# Designing a minibinder against a single-stranded DNA-binding protein

A tryptophan on a helix marks this site on a Chloroflexota single-stranded DNA-binding protein, beside a strand with hydrophobic side chains and an available backbone edge. All structures and effects on binding here are a model's predictions, not measurements.

Target: MSWNNDCRFIGNITHPPHFQRVGESRLPFLRLYLAVDDGREHTAYVRVVAYGDVALLTYPYLQAGSKIMVQARYRQRRRHDRNEKVHEFVADHIVFIDKIDWERGDAARARLQAAQEVSLAGGL

Starting binder: GVELFYDIMKNTIYVVVYDEDAKSESGRIPLEVIQFKPKSLDEAKELYEDIREILEELEEANQ

The two are predicted to dock like this:
């Protein structure tokens, strides 16, 4: 836990969450866009990414309109192909607020698990 | 006011009570945080929805 690099956002998801598996390890990856009130009658739009279990466990229950709290680390990395910096907020925790559509989430989780099983069997 | 939070990673429910009269520049200030630690996702769903129903009833009673 890094006490010197800790960002917190509360907001609503604006676009359908994006999920995929990346790299040779098939690491779960999640990307979200949040609308966050900036306290001055303006809305800030924040891009948040997540990896691993954070991505895998939360994705099925997330949808556009979901209200969440994100605890994240800020990260810079250089894109080698474009020689420019990429600014990222990497979520360590994603917390649901108020309404959760459990039935939709359970179905989405089951579909994600079924897809993983087919991939492993096909790799035989 | 009162808000309900669920952390699926920790399987923990938080009930957060805010002072409606006190704010900071970063938002409302919590007065109290109550935690519940169900033993499974199924228990979490049941408890979460039970608490939401209670909070909704309390809001209606304050009208």
């Amino acid at each position: 836990m890094s006490w010197n690099n800790d960002c917190r956002f509360i907001g609503n998801i604006t676009h359908p969450p994006h999920f995929q598996r990346v790299g040779e390890s098939r690491l779960p990856f999640l990307r979200l866009y949040l609308a966050v009130d900036d306290g001055r009658e303006h809305t800030a739009y924040v891009r948040v990414v997540a990896y691993g279990d954070v991505a895998l466990l939360t994705y099925p229950y997330l949808q556009a309109g979901s209200k969440i709290m994100v605890q994240a680390r800020y990260r810079q990395r250089r894109r080698h192909d474009r020689n420019e910096k990429v600014h990222e907020f990497v979520a360590d925790h994603i917390v649901f607020i108020d309404k959760i559509d459990w039935e939709r989430g359970d179905a989405a989780r089951a579909r994600l698990q079924a897809a993983q099983e087919v991939s492993l069997a096909g790799g035989l | 006011g009162v808000e309900l939070f669920y952390d699926i990673m920790k399987n923990t429910i938080y009930v957060v009570v805010y002072d409606e009269d006190a704010k900071s520049e970063s938002g409302r200030i919590p007065l109290e945080v109550i935690q519940f630690k169900p033993k499974s996702l199924d228990e979490a769903k049941e408890l979460y929805e039970d608490i939401r129903e209670i909070l909704e009833e309390l809001e209606e009673a304050n009208q």

The 63-residue binder pairs its first strand with target F96 and D98 and lays its helix against target W102. Each step alters the parent sequence, meaning the best design so far. Changes always name binder residues, and the partners they touch are the target's.

## Step 1

Loop residue M9 rests against target D53, V54 and L57, while helix residue E49 touches and hydrogen-bonds to W102. Should we worry that M9D+E49F might wreck binding?

Result: Yes, binding is predicted to worsen greatly. The model finds no reliable placement for the binder. An aspartate beside hydrophobic residues and acidic D53 may be costly, but E49F could also be responsible.

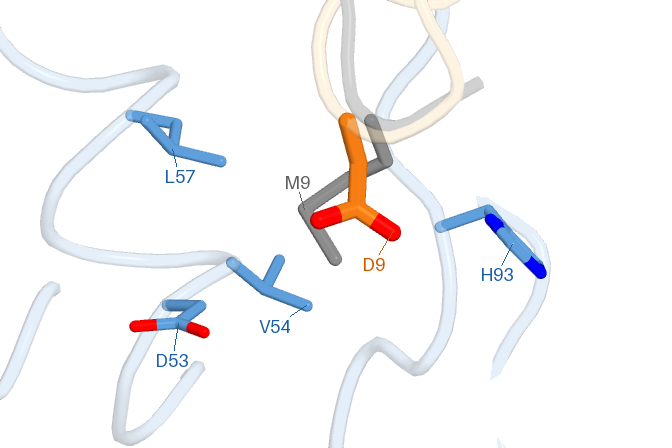
M9D near target D53, V54, L57 and H93, with the old side chain gray, the new one orange and target residues blue. These views use one predicted model apiece and draw its polar contacts as dashes; the text counts only contacts that most of the models share.

## Step 2

Strand residue E3 forms a salt bridge with target K67, loop residue I8 touches L57, Y61 and F96, and E49 bonds to W102. How would E3P+I8G+E49F fare against the parent sequence?

Result: Likely far worse, again without a dependable bound arrangement. Proline can disrupt a strand and glycine removes a hydrophobic side chain, but the effects cannot be separated.

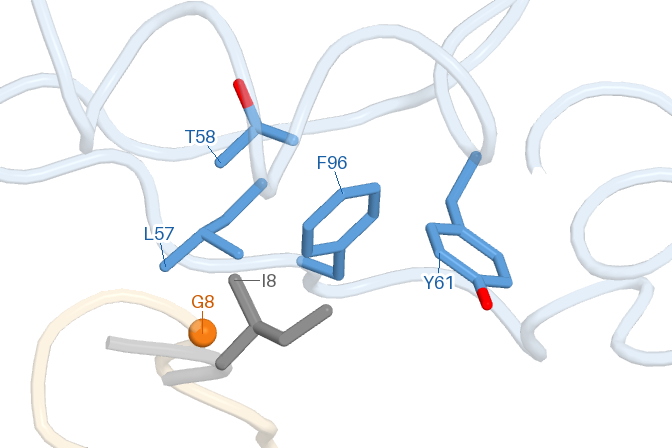
I8G near target L57, T58, Y61 and F96.

## Step 3

L4 and Y6 make backbone hydrogen bonds to target D98 and F96. The Y6 ring touches F96, I100 and W102, and helix residue R52 meets K99. Suppose L4Y+Y6I+R52A were present: would this be a poorer binder?

Result: Yes, a much poorer one, by prediction. The backbone bonds survive and Y4 leans on D98, but I6 keeps only W102 as a side-chain partner and A52 loses contact. Binder I8 trades L57 for W102. Thinner packing may explain the drop.

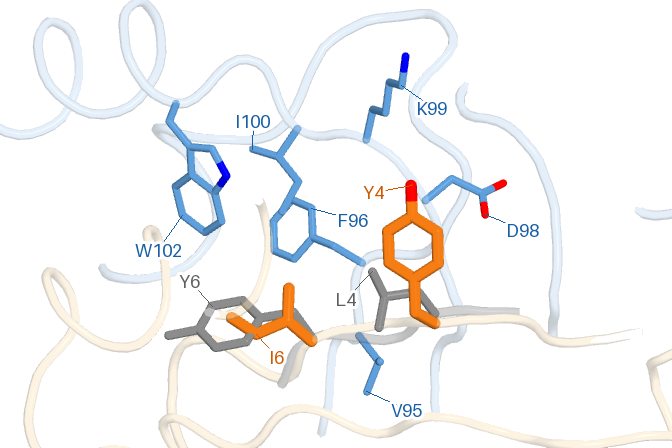
Y6I and L4Y near target F96, D98, I100 and W102.

## Step 4

E49 hydrogen-bonds to target W102, and R52 lies against K99. True or false: E49L+R52K would outperform the parent sequence.

Result: False, it is expected to underperform. L49 touches W102 without the hydrogen bond, and K52 only grazes D98. Either loss could contribute, despite binder L41 settling against W102.

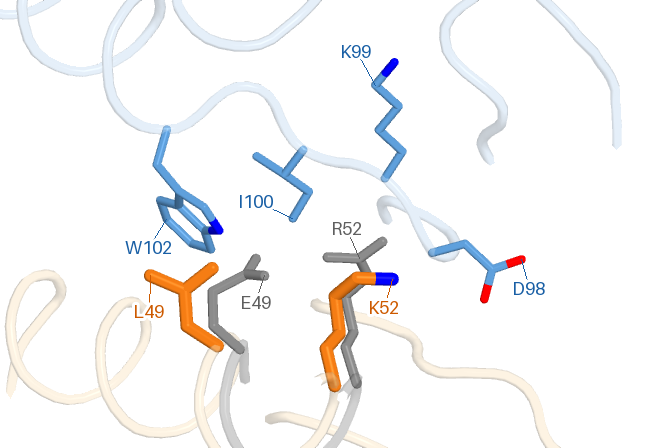
E49L and R52K near target D98, K99, I100 and W102.

## Step 5

Y6 touches target F96, I100 and W102, I8 touches L57, Y61 and F96, and R52 meets K99. Is Y6F+I8Q+R52L a threat to binding?

Result: No, predicted binding is about unchanged. F6 keeps the ring's partners, suggesting the hydroxyl is dispensable. Q8 loses Y61 but hydrogen-bonds to the L57 backbone, and L52 touches D98 and K99.

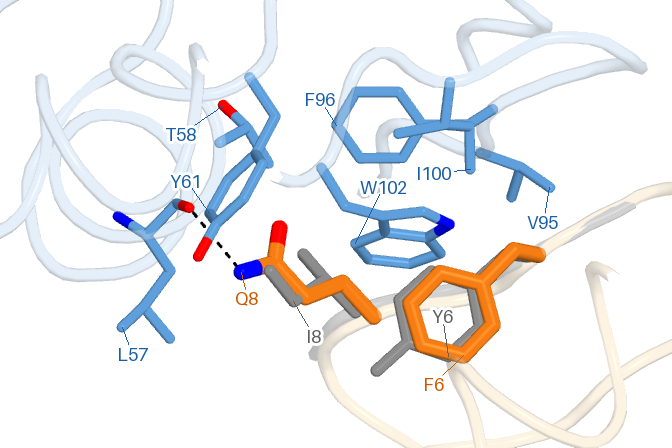
Y6F and I8Q near target L57, Y61, F96, I100 and W102.

## Step 6

E3 pairs with target K67 near D98, Y6 lies against F96, I100 and W102, and helix residue K45 touches W102 and pairs with D106. Were the binder to carry E3K+Y6V+K45L, how would it compare?

Result: Likely worse than the parent sequence. K3 pairs with D98 but faces the like charge of K67. V6 loses side-chain contact with F96, L45 gives up the salt bridge, and binder E49 loses its hydrogen bond. These losses plausibly add up.

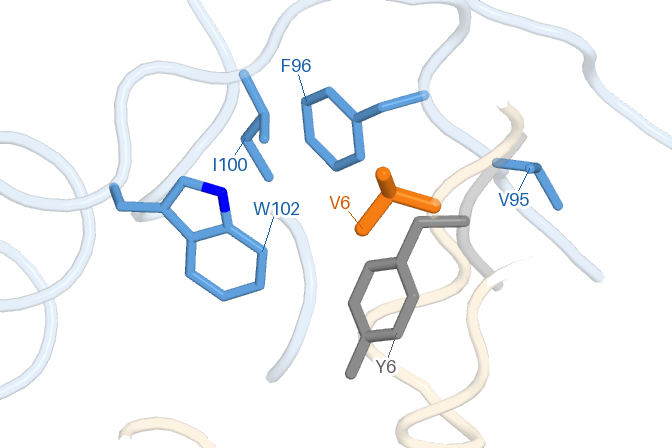
Y6V near target V95, F96, I100 and W102.

## Step 7

Helix residue L41 just brushes target Y61, W102 and R109, while E49 bonds to W102. Would L41I+E49Y make a poorer binder?

Result: Yes, the prediction is far poorer. I41 nevertheless engages those residues more fully, and Y49 touches W102 and hydrogen-bonds to E103 instead. The contacts do not explain so large a drop.

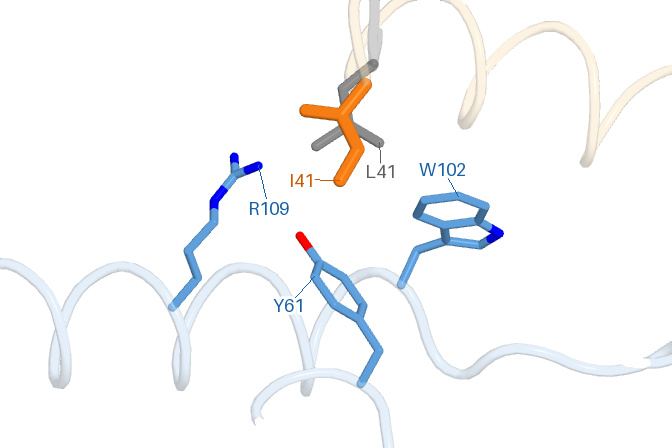
L41I near target Y61, W102 and R109.

## Step 8

I8 sits against target L57, Y61 and F96, E49 against W102, and R52 against K99. True or false: I8V+E49R+R52L would beat the parent sequence.

Result: False, it is predicted to fall far short. The shorter V8 loses Y61, R49 leaves W102 for a salt bridge with E103, and L52 keeps K99. Reduced contact with the target's aromatic residues may contribute.

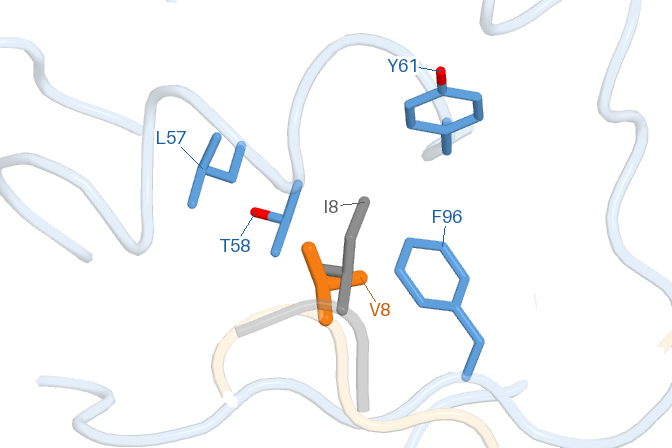
I8V near target L57, T58, Y61 and F96.

## Step 9

Strand residue F5 covers target V95 and I97, E49 bonds to W102, and R52 meets K99. Is there reason to worry about F5Y+E49Y+R52K?

Result: Yes, modelled binding is much worse. Y5 keeps its partners, Y49 touches W102 without a hydrogen bond, and K52 scarcely reaches D98. E49Y and R52K each appeared in an earlier setback, but neither is tested alone.

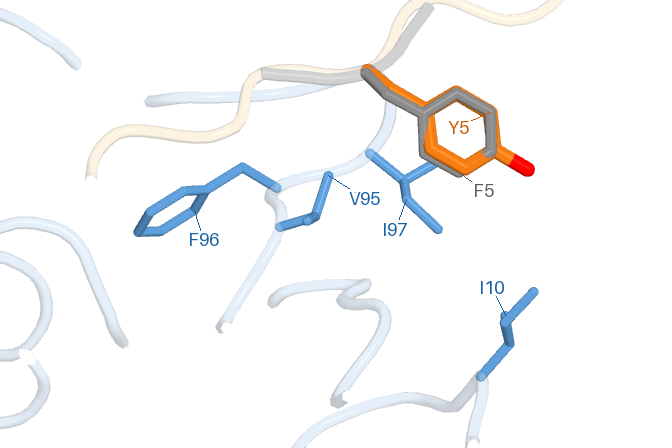
F5Y near target I10, V95, F96 and I97.

## Step 10

Y6 touches target F96, I100 and W102, and loop residue K10 touches H93. Helix residue Y48 lies against D98, I100 and W102 and hydrogen-bonds to the D98 backbone. How would Y6M+K10T+Y48F fare?

Result: Likely on par with the parent sequence. M6 keeps I100 and W102, T10 barely reaches H93, and F48 keeps its packing without the bond. Since M6 also loses side-chain contact with F96, that loss alone probably does not explain the Y6I and Y6V results.

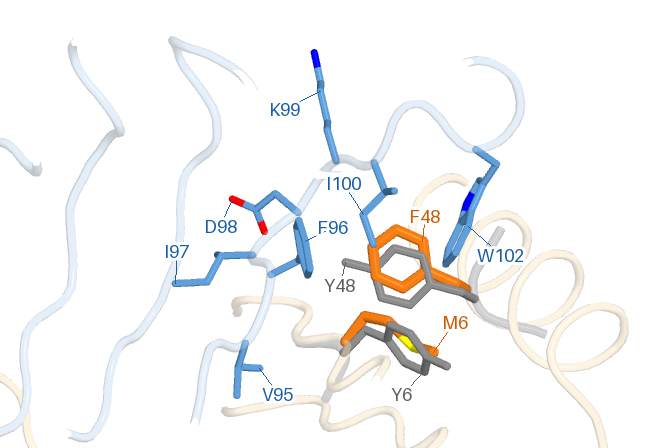
Y48F and Y6M near target F96, D98, I100 and W102.

## Step 11

L41 lightly touches target Y61, W102 and R109, and E49 both touches and bonds to W102. Suppose L41Q+E49D were present: would binding suffer?

Result: Yes, it is predicted to be poorer. Q41 hydrogen-bonds to R109 and D49 to W102, but neither nestles against the aromatic rings. Polar bonds alone seem a poor substitute here.

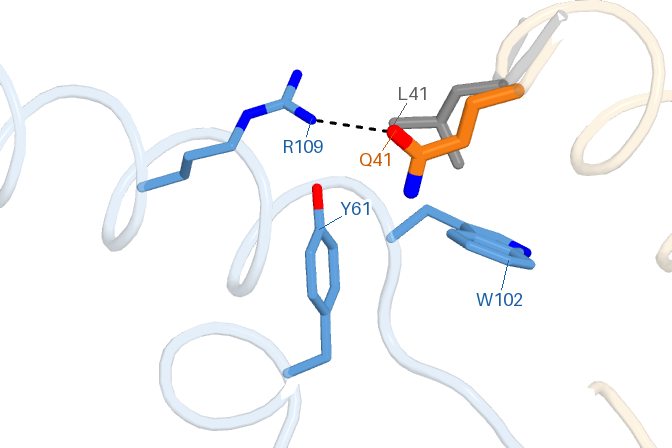
L41Q near target Y61, W102 and R109.

## Step 12

F5 covers target V95 and I97, while L41 skims Y61, W102 and R109. True or false: F5M+L41F would outperform the parent sequence.

Result: True, it is predicted to do better and becomes the parent sequence. M5 keeps V95 and I97, and F41 settles against Y61 and W102. A ring may fill this aromatic corner better than leucine, though methionine could share the credit.

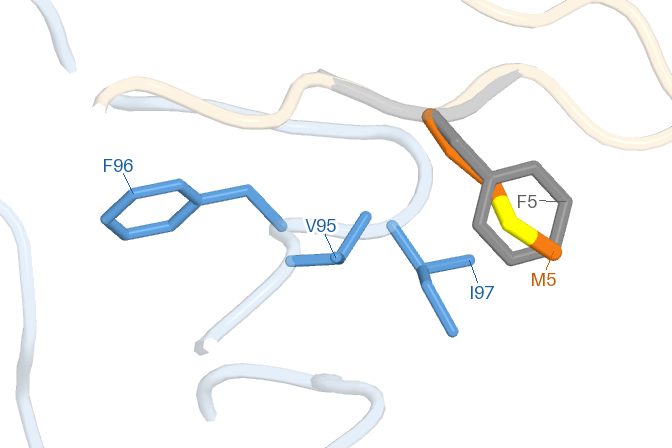
F5M near target V95, F96 and I97.

## Step 13

Loop residue E25 has no lasting target contact, and F41 lies against Y61 and W102. Might E25R+F41Y damage binding?

Result: No, it seems to leave predicted binding alone, and the parent sequence stays. R25 finds no partner. Y41 keeps the aromatic contacts and hydrogen-bonds to Y61 and D106, perhaps only offsetting the cost of taking its hydroxyl out of water.

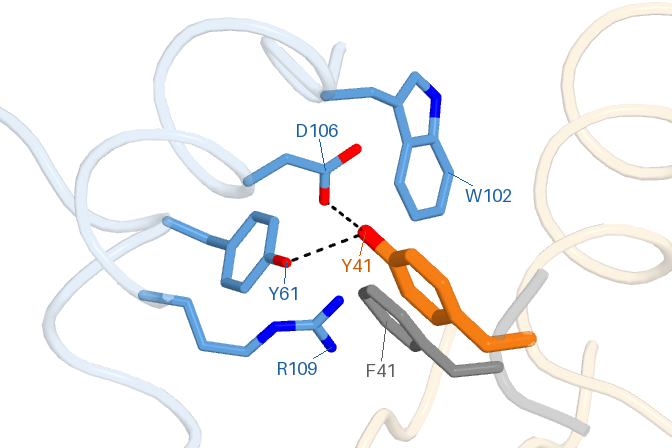
F41Y near target Y61, W102, D106 and R109.

## Step 14

M9 touches target D53, V54 and L57, while loop residues S26 and G27 have no stable partners. Were the binder to carry M9T+S26Y+G27D, how would it fare?

Result: Likely better, and it becomes the parent sequence. T9 keeps V54 and L57, and binder I8 gains T58. Y26 lies against D38 and G39, both it and binder E25 form backbone hydrogen bonds to D37, and D27 stays free. The newly engaged loop plausibly helps, though no single change is isolated.

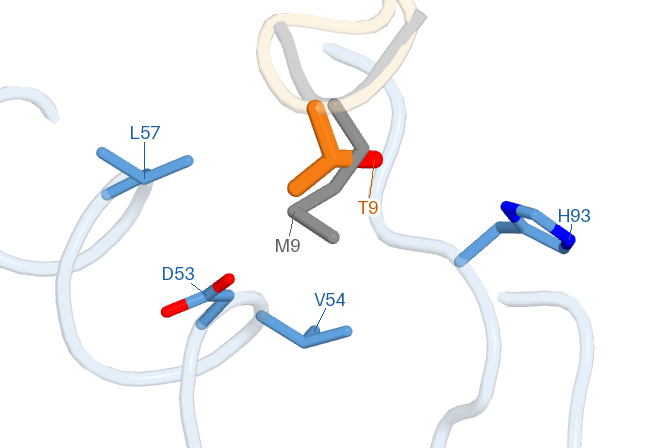
M9T near target D53, V54, L57 and H93.

## Step 15

K10 touches target H93, and E49 bonds to W102. Would K10E+E49H make a poorer binder?

Result: No, it is predicted to be about as good, and the parent sequence stays. E10 still touches H93, H49 has no lasting contact, and binder T9 loses L57. The bond from E49 therefore seems dispensable, at least in this background.

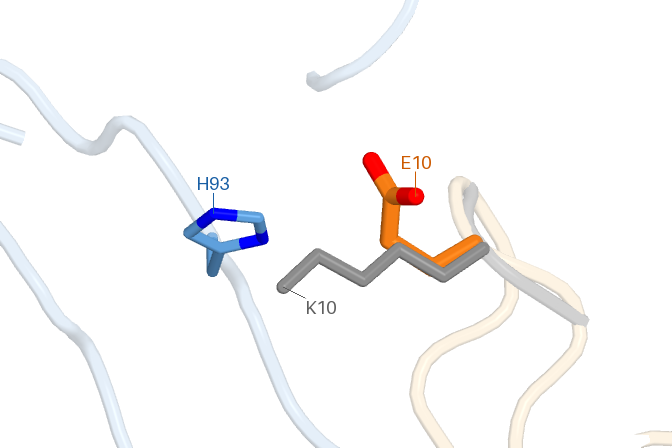
K10E near target H93.

## Step 16

L4 bonds to target D98 through its backbone, strand residue D7 hydrogen-bonds to H93 and touches V95, and loop residue S24 grazes D37. True or false: L4G+D7Q+S24G would outperform the parent sequence.

Result: False, it is predicted to do far worse, with no trustworthy placement. Glycine may loosen the strand or loop, and glutamine may fit poorly beside H93, but the cause is unresolved.

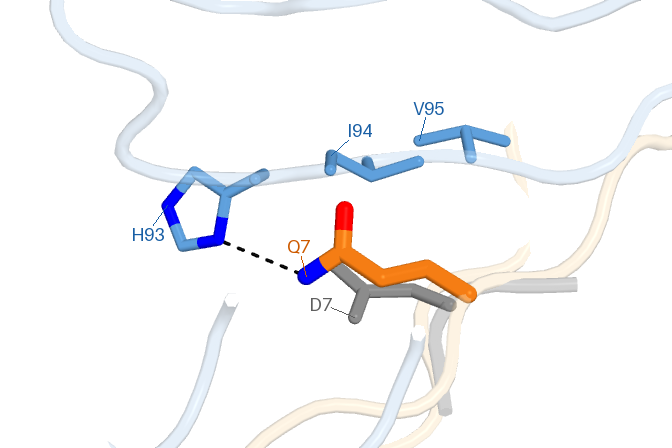
D7Q near target H93, I94 and V95.

## What this target wants

The best design comes from step 14 and carries F5M+M9T+S26Y+G27D+L41F. It is predicted to bind far better than the start, with a confidently modelled interface.

Final binder: GVELMYDITKNTIYVVVYDEDAKSEYDRIPLEVIQFKPKSFDEAKELYEDIREILEELEEANQ

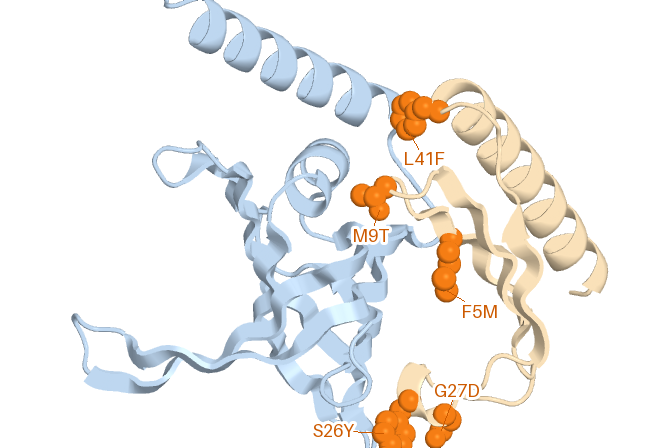
The whole final complex, with the target pale blue, the binder pale orange and side chains that differ from the start as orange spheres.

The predictions favor a binder strand whose positions 4 and 6 pair with the backbone of target D98 and F96. Position 5 suits a hydrophobic side chain such as methionine over V95 and I97, and position 6 takes tyrosine, phenylalanine or methionine against I100 and W102. Binder E3 and D7 supply polar links to K67 and H93. Isoleucine at 8 and threonine at 9 cover the target helix around L57.

Around target W102, the predictions favor aromatic rings at binder positions 41 and 48, with K45 reaching D106. Glutamate is the safest choice at 49, although histidine is tolerated in the later design. The loop bearing binder E25 and Y26 extends the interface to target D37, D38 and G39.

Since changes come in groups, the cautions are tentative. The predictions disfavor proline or glycine in the pairing strand, short β-branched side chains at 6, a smaller residue at 8, aspartate at 9, and phenylalanine, tyrosine, leucine, arginine or aspartate at 49.